# Designing a minibinder against Head protein

Target, Head protein: MKQDYNPNDLKANKNNYFNIAYKILLYLKYCYENGIEVDPDILSSENIGISEKQFVLTLQMLLEDGYIKGVSLKPTIQGPTIICNIQDTYATSSGLQYLIENSMMHKAYKVSKEVRDWIPLLK

Starting binder: QSLIDAANEFLRKYKDNPILYELGIILFLMFVDVDDEDDDEYYVSEKTFRIFIRTLNTLAERYGQ

Predicted starting complex, target first:
Amino acid sequence: MKQDYNPNDLKANKNNYFNIAYKILLYLKYCYENGIEVDPDILSSENIGISEKQFVLTLQMLLEDGYIKGVSLKPTIQGPTIICNIQDTYATSSGLQYLIENSMMHKAYKVSKEVRDWIPLLK
Amino acid sequence: QSLIDAANEFLRKYKDNPILYELGIILFLMFVDVDDEDDDEYYVSEKTFRIFIRTLNTLAERYGQ
Repeated sequence: MKQDYNPNDLKANKNNYFNIAYKILLYLKYCYENGIEVDPDILSSENIGISEKQFVLTLQMLLEDGYIKGVSLKPTIQGPTIICNIQDTYATSSGLQYLIENSMMHKAYKVSKEVRDWIPLLK
Repeated sequence: QSLIDAANEFLRKYKDNPILYELGIILFLMFVDVDDEDDDEYYVSEKTFRIFIRTLNTLAERYGQ
């Protein structure tokens, strides 16, 4: 049974910590593997589809847990925390291990394989 | 609005550019609900689709030939 009615499947908040962490670490893994600097247009609250406040908090949690480094979160006196050096963000070995153990990453591998198989001229 | 159709066009166009080809796949994975195995078409809101297309175009400008 692939799709029975499940309120969590239809109304689940896809903007939870674990889904956002997966997306961030997925991209950082790619950057590490290909020796590519992080692109601020990809690693952004707008591209991920969340508020800046949620993005900052997620980065803070990833930093505190030792899953990413390089980026700095700087509080302002009367304004929001600002993100500095986003292009210097990288996943640590702990972050990569956490990503691989994430069930979302298993599903992402399956989807990426299907995409590559659906483009027969581009394998 | 179908993410897979847009992704397939991008991947087909940039099949000989390994940076863009892999980034196209990564961006697709960032936008789809990989947990929903019943979604063969990956339809999203118009707003989400526009962000996806804009980001693909930015990648093509930055890493394209």

All structures and outcomes here are computed rather than measured, with each effect judged by comparing predicted interfaces.

## 1. Y63N

Problem: Binder Y63, in helix 3, only grazes target I36, E37 and D39. How does Y63N compare with the starting binder, our first reference?

Solution: Predicted binding is reduced, so the reference stays. N63 finds no steady partner, the binder shifts, and its loop residues V34 and D35 lose some packing. The tyrosine may help position the binder despite its light contact.

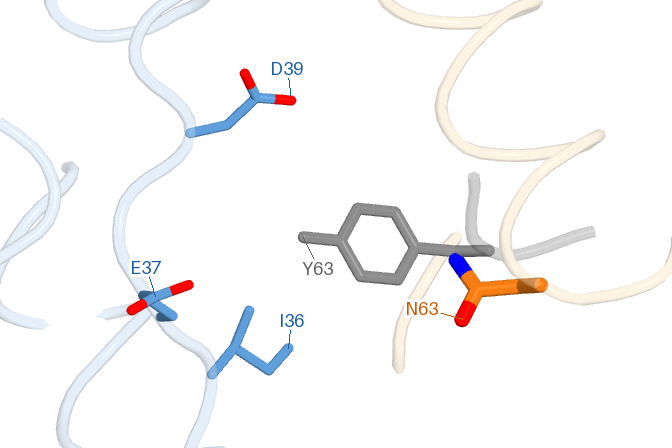
Y63N beside target I36, E37 and D39, with the old side chain gray, the new one orange and target residues blue. Here and below, any dashes link polar atoms that lie close in one sampled model; the text follows the consensus of the predictions, so the two can differ.

## 2. V34P, I51T and T55I

Problem: Binder loop residue V34 nestles among target M104, K107, A108 and V111. In helix 3, I51 touches target E46 and T55 hydrogen-bonds to target N47. What do V34P, I51T and T55I do together?

Solution: They are predicted to destabilize the complex greatly and are dropped. The binder cannot be placed reliably. Proline restricts the backbone and isoleucine lacks threonine's hydroxyl, but no single substitution can be blamed.

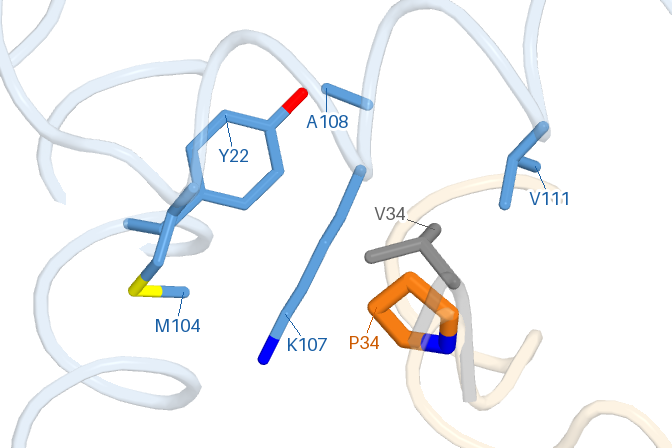
V34P with target M104, K107, A108 and V111.

## 3. Y21E

Problem: Binder Y21, in helix 2, just brushes target R116. What happens when Y21E puts an acid there?

Solution: Predicted binding is sharply reduced, with no trustworthy arrangement to inspect, and Y21 stays. A possible charge pair apparently cannot replace the aromatic ring.

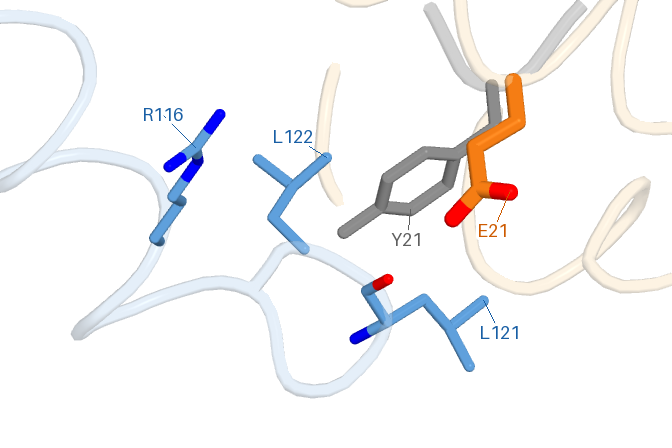
Y21E with target R116, L121 and L122.

## 4. I25E, T55M and L59W

Problem: Binder I25, in helix 2, lies against target R116. In helix 3, T55 hydrogen-bonds to target N47 and L59 meets target I42. How does a variant with I25E, T55M and L59W fare?

Solution: The modelled complex is strongly destabilized, its geometry is uncertain, and the variant is discarded. A charge at a packing position, a lost hydroxyl or an oversized ring could each contribute.

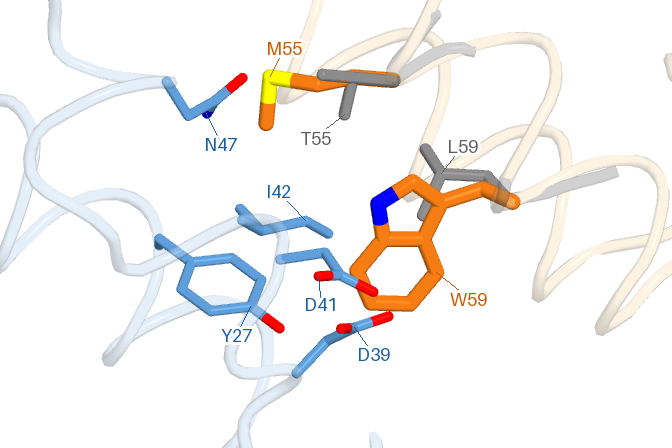
T55M and L59W, overlaid on the reference pose, near target D39, I42 and N47.

## 5. N8K

Problem: Binder N8, in helix 1, rests on target I119. What follows from N8K?

Solution: Predicted binding is improved, and this variant becomes the reference. K8 lies against target W118, while binder R12 and K15 take up target I119 and binder Y21 hydrogen-bonds to its backbone. Lysine's long carbon chain probably suits the tryptophan ring; no new salt bridge appears.

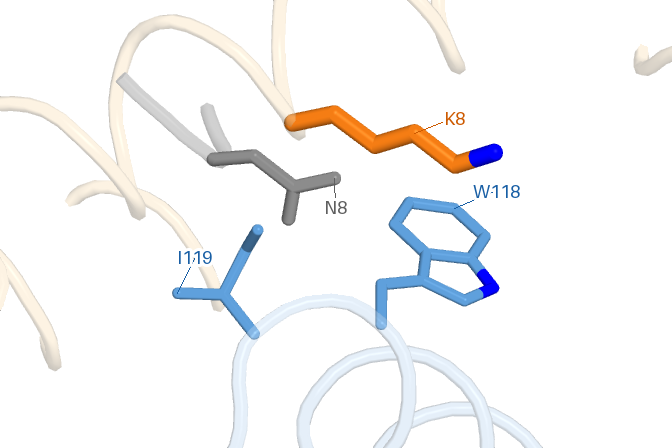
N8K with target W118 and I119.

## 6. A7M, R12I and F28I

Problem: In binder helix 1, A7 grazes target W118 and R12 touches target I119. In helix 2, F28 covers target V115 and W118. What is the effect of A7M, R12I and F28I?

Solution: Predicted binding is greatly reduced, and none is kept. M7 has no steady contact, while I12 and I28 retain the old partners. Binder Y21 loses its hydrogen bond, but the contacts do not single out a cause.

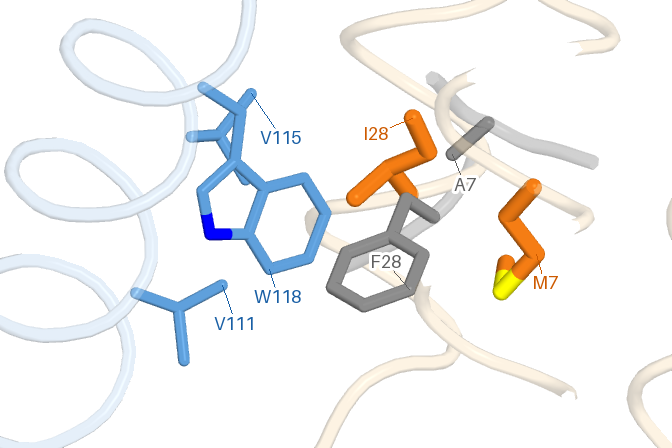
F28I and A7M with target V111, V115 and W118.

## 7. I4V, I51V and L59I

Problem: Binder I4, in helix 1, touches target W118. In helix 3, I51 and L59 meet target E46 and I42, respectively. What do I4V, I51V and L59I bring?

Solution: They are predicted to stabilize the complex, and all enter the reference. Each keeps its partner, and binder L27 now reaches target I42. Compact branched side chains may let the helices settle closer, though the credit belongs to the set.

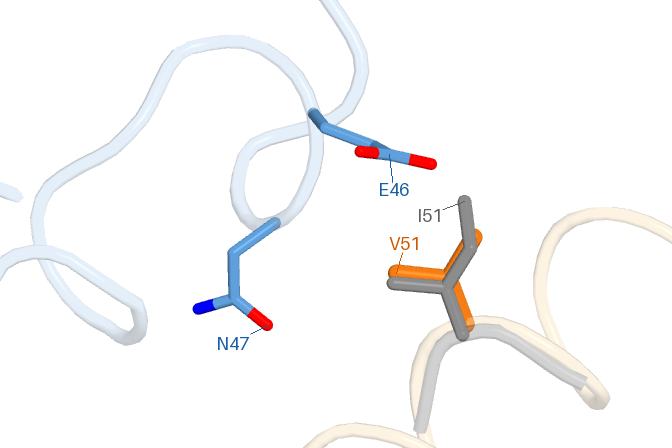
I51V with target E46 and N47.

## 8. E22M

Problem: Binder E22, in helix 2, leans on target Y30 and forms a salt bridge with target R116. How does E22M compare?

Solution: It is predicted to destabilize the complex severely, so E22 stays. Methionine still touches target Y30, but the salt bridge is gone and the binder shifts. The charge pair likely holds helix 2 in register.

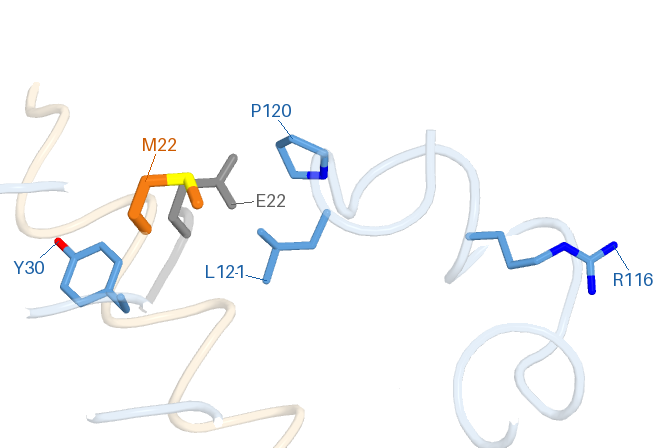
E22M with target Y30 and R116.

## 9. V4S, K8M and E22R

Problem: Binder V4 and K8 both contact target W118, and binder E22 engages target Y30 and R116. What comes of V4S, K8M and E22R?

Solution: Predicted binding is much reduced, no dependable placement emerges, and the reference stands. Repulsion between binder R22 and target R116 would fit the E22M result, although the helix 1 substitutions may also matter.

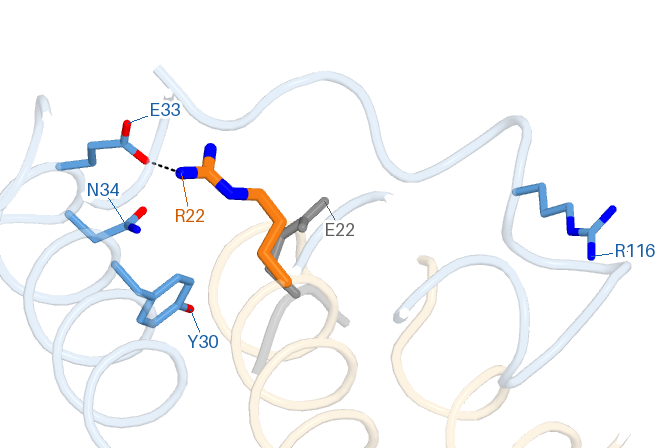
E22R with target Y30 and R116.

## 10. K8D, R54S, I59L and Y63F

Problem: Binder K8 touches target W118. Along helix 3, R54 pairs with target E46, I59 meets target I42, and Y63 now hydrogen-bonds to target D39. Where do K8D, R54S, I59L and Y63F lead?

Solution: The complex is predicted to be far less stable, with no clear docking position, and the set is dropped. Serine cannot form the salt bridge, nor phenylalanine the hydrogen bond, but the individual effects are unresolved.

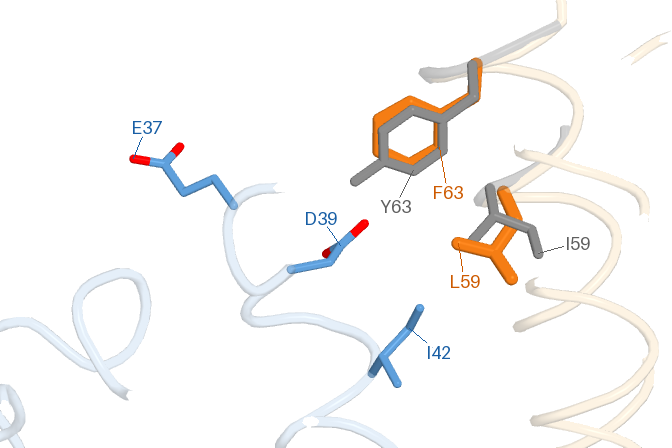
Y63F and I59L, overlaid on the reference pose, with target E37, D39 and I42.

## 11. T58I

Problem: Binder T58, in helix 3, sits against target D41. What does T58I do?

Solution: Predicted binding is essentially unchanged, and T58 is retained. Isoleucine makes the same contact, suggesting that the hydroxyl contributes little here.

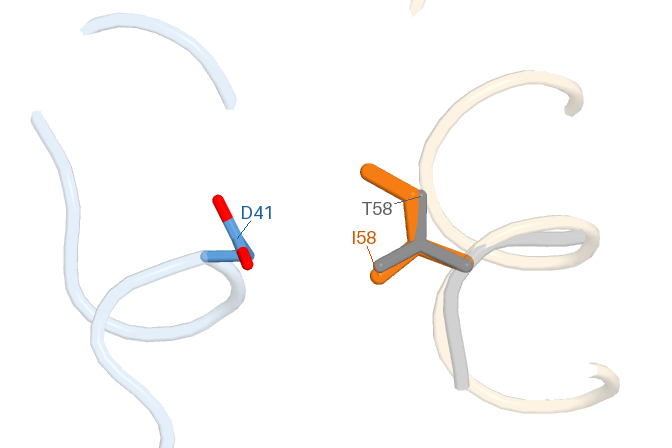
T58I with target D41.

## 12. F31Y

Problem: Binder F31, in helix 2, rests on target N47. What happens when F31Y adds a hydroxyl?

Solution: Predicted binding stays about level, so F31 remains. Tyrosine keeps the packing and hydrogen-bonds to both the backbone and side chain of target N47. Those bonds may only repay the cost of removing water from the polar groups.

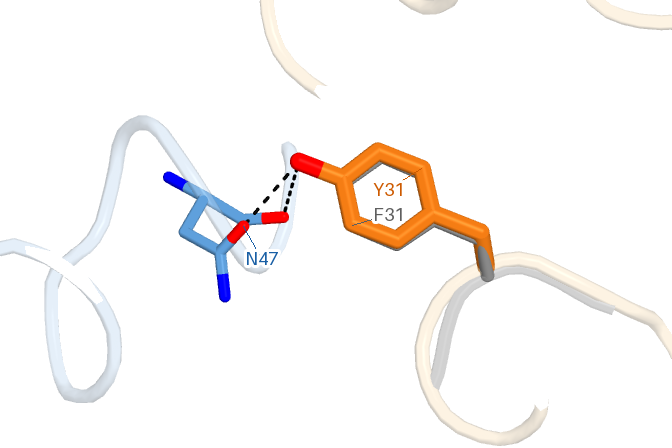
F31Y with target N47.

## 13. V4I, I19Y and L29I

Problem: Binder V4 touches target W118. In helix 2, I19 contacts target I36 and makes a backbone hydrogen bond to target Y30, while binder L29 sits among target L26, A108 and V111. How do V4I, I19Y and L29I fare?

Solution: They are predicted to destabilize the complex greatly and are set aside. All keep their partners, with Y19 adding packing against target Y30 and I29 against target S112. However, binder E22, V34 and D35 lose some packing, so the new shapes may displace their neighbours.

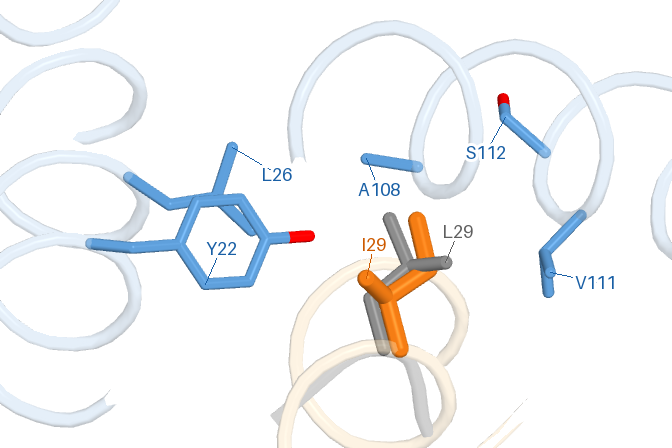
L29I with target L26, A108, V111 and S112.

## 14. R62D

Problem: Binder R62, in helix 3, forms salt bridges with target D39 and D41. What is the result of R62D?

Solution: Predicted binding is reduced, and R62 stays. The bridges vanish and the aspartate lies close to target D39, probably turning attraction into repulsion.

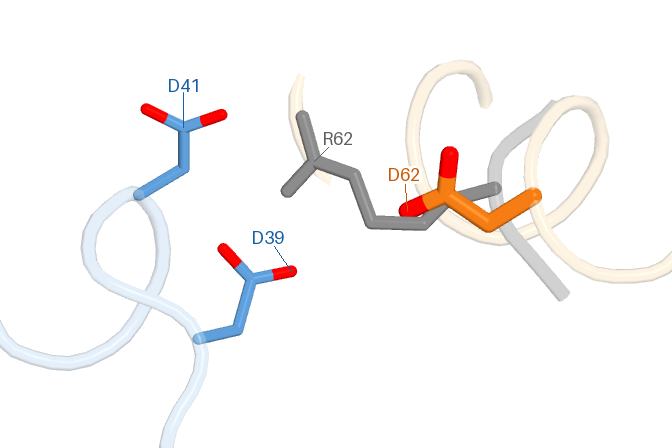
R62D with target D39 and D41.

## 15. R12N

Problem: Binder R12, in helix 1, lies along target I119. How does the complex respond to R12N?

Solution: Predicted binding is sharply reduced, so arginine is kept. N12 still touches target I119, but binder Y21 loses its hydrogen bond to that residue and its contact with target L121. The longer arginine may organize this region, though the contacts only partly explain so large an effect.

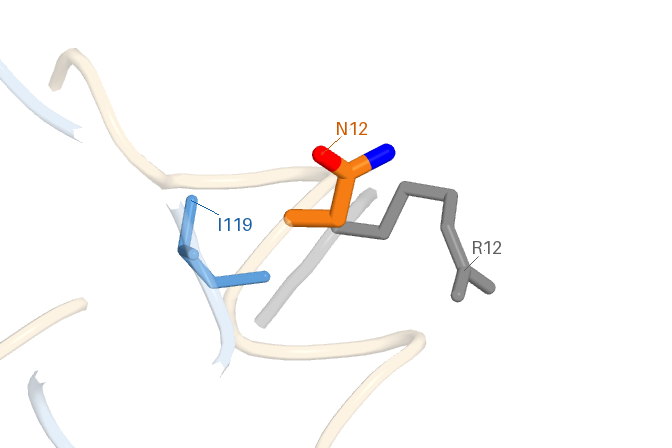
R12N with target I119.

## 16. I26W

Problem: Binder I26, in helix 2, is tucked against target L26, Y27 and Y30. What does I26W do?

Solution: It is predicted to destabilize the complex heavily and is rejected. No reliable structure results, plausibly because tryptophan is too large for this hydrophobic site.

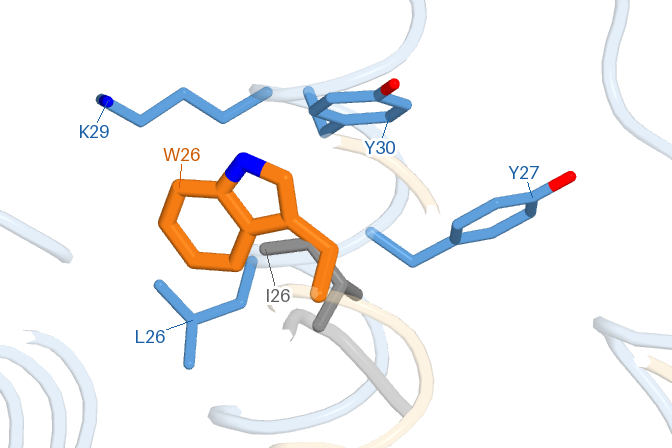
I26W with target L26, Y27 and Y30.

## 17. V4Y, D16E, D36N and I59V

Problem: Binder V4 contacts target W118, and binder I59 contacts target I42. The binder's loop residues D16 and D36 have no steady partners. What follows from V4Y, D16E, D36N and I59V?

Solution: Predicted binding is improved, making this the reference. Y4 and V59 keep the same partners, E16 remains free, and N36 grazes target L10. Binder Y42 now reaches target W118, and binder K8 replaces L11 against target I119. Aromatic packing around the tryptophan may help, but no substitution is tested alone.

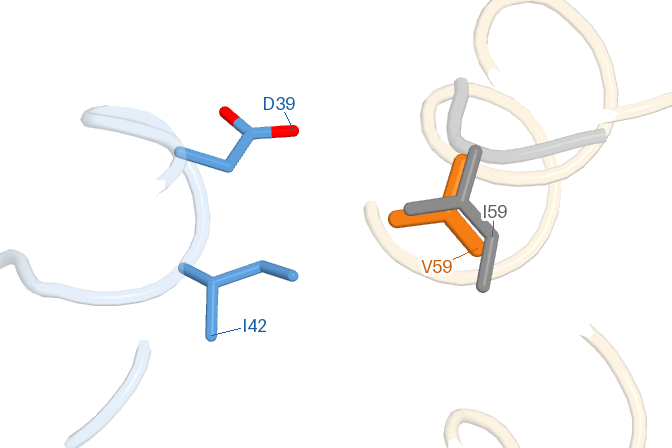
I59V with target D39 and I42.

## 18. K15W

Problem: Binder loop residue K15 touches target I119. How does K15W compare?

Solution: The substitution is predicted to destabilize the complex and is not kept. W15 contacts target K123 instead, and binder K8 and R12 also leave target I119. The bulky ring seems to disrupt their shared hold.

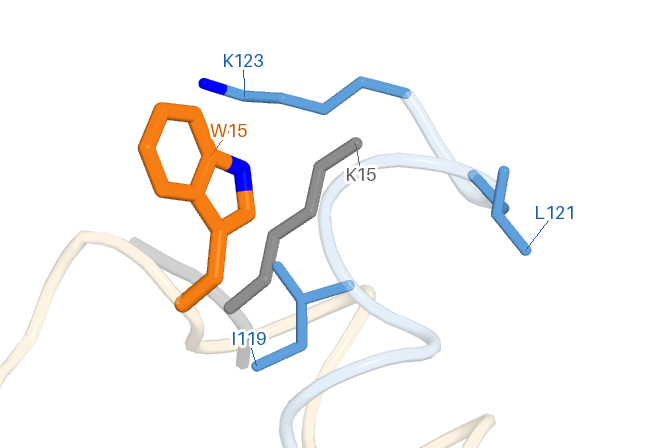
K15W with target I119, L121 and K123.

## What this target wants from a binder

The best design is variant 17, whose predicted binding is greatly improved over the start and whose interface is modelled with confidence. Relative to the starting binder, it carries I4Y, N8K, D16E, D36N, I51V and L59V.

Final binder: QSLYDAAKEFLRKYKENPILYELGIILFLMFVDVDNEDDDEYYVSEKTFRVFIRTLNTVAERYGQ

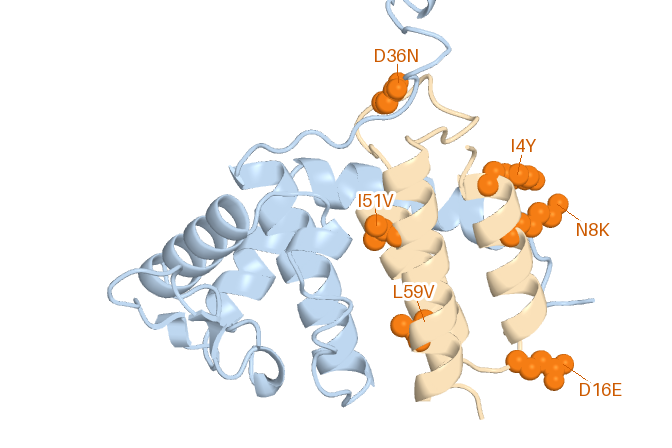
The final complex, with the target pale blue, the binder pale orange and side chains that differ from the start as orange spheres.

The predictions favor a closely fitted hydrophobic face on binder helix 2, with I26 against target L26, Y27 and Y30. Binder L29 and loop residue V34 extend it over target A108 and V111. Beside this face, they favor an aromatic residue at binder position 21 and an acid at 22 to pair with target R116.

On one flank, target W118 and I119 suit aromatic rings and long side chains, supplied by binder Y4, F28, K8, R12 and K15. On the other, the favored helix 3 has compact hydrophobic residues at 51 and 59, tyrosine at 63, and arginine at 62 facing target D39 and D41. It also retains binder R54 and T55 against target E46 and N47, though neither is tested alone.

The predictions argue against tryptophan at binder positions 15 and 26, acids at 21 and 62, removing the charge at 22, and shortening R12. Extra hydrogen bonds at binder position 31 and extra hydrophobicity at 58 bring no clear predicted gain.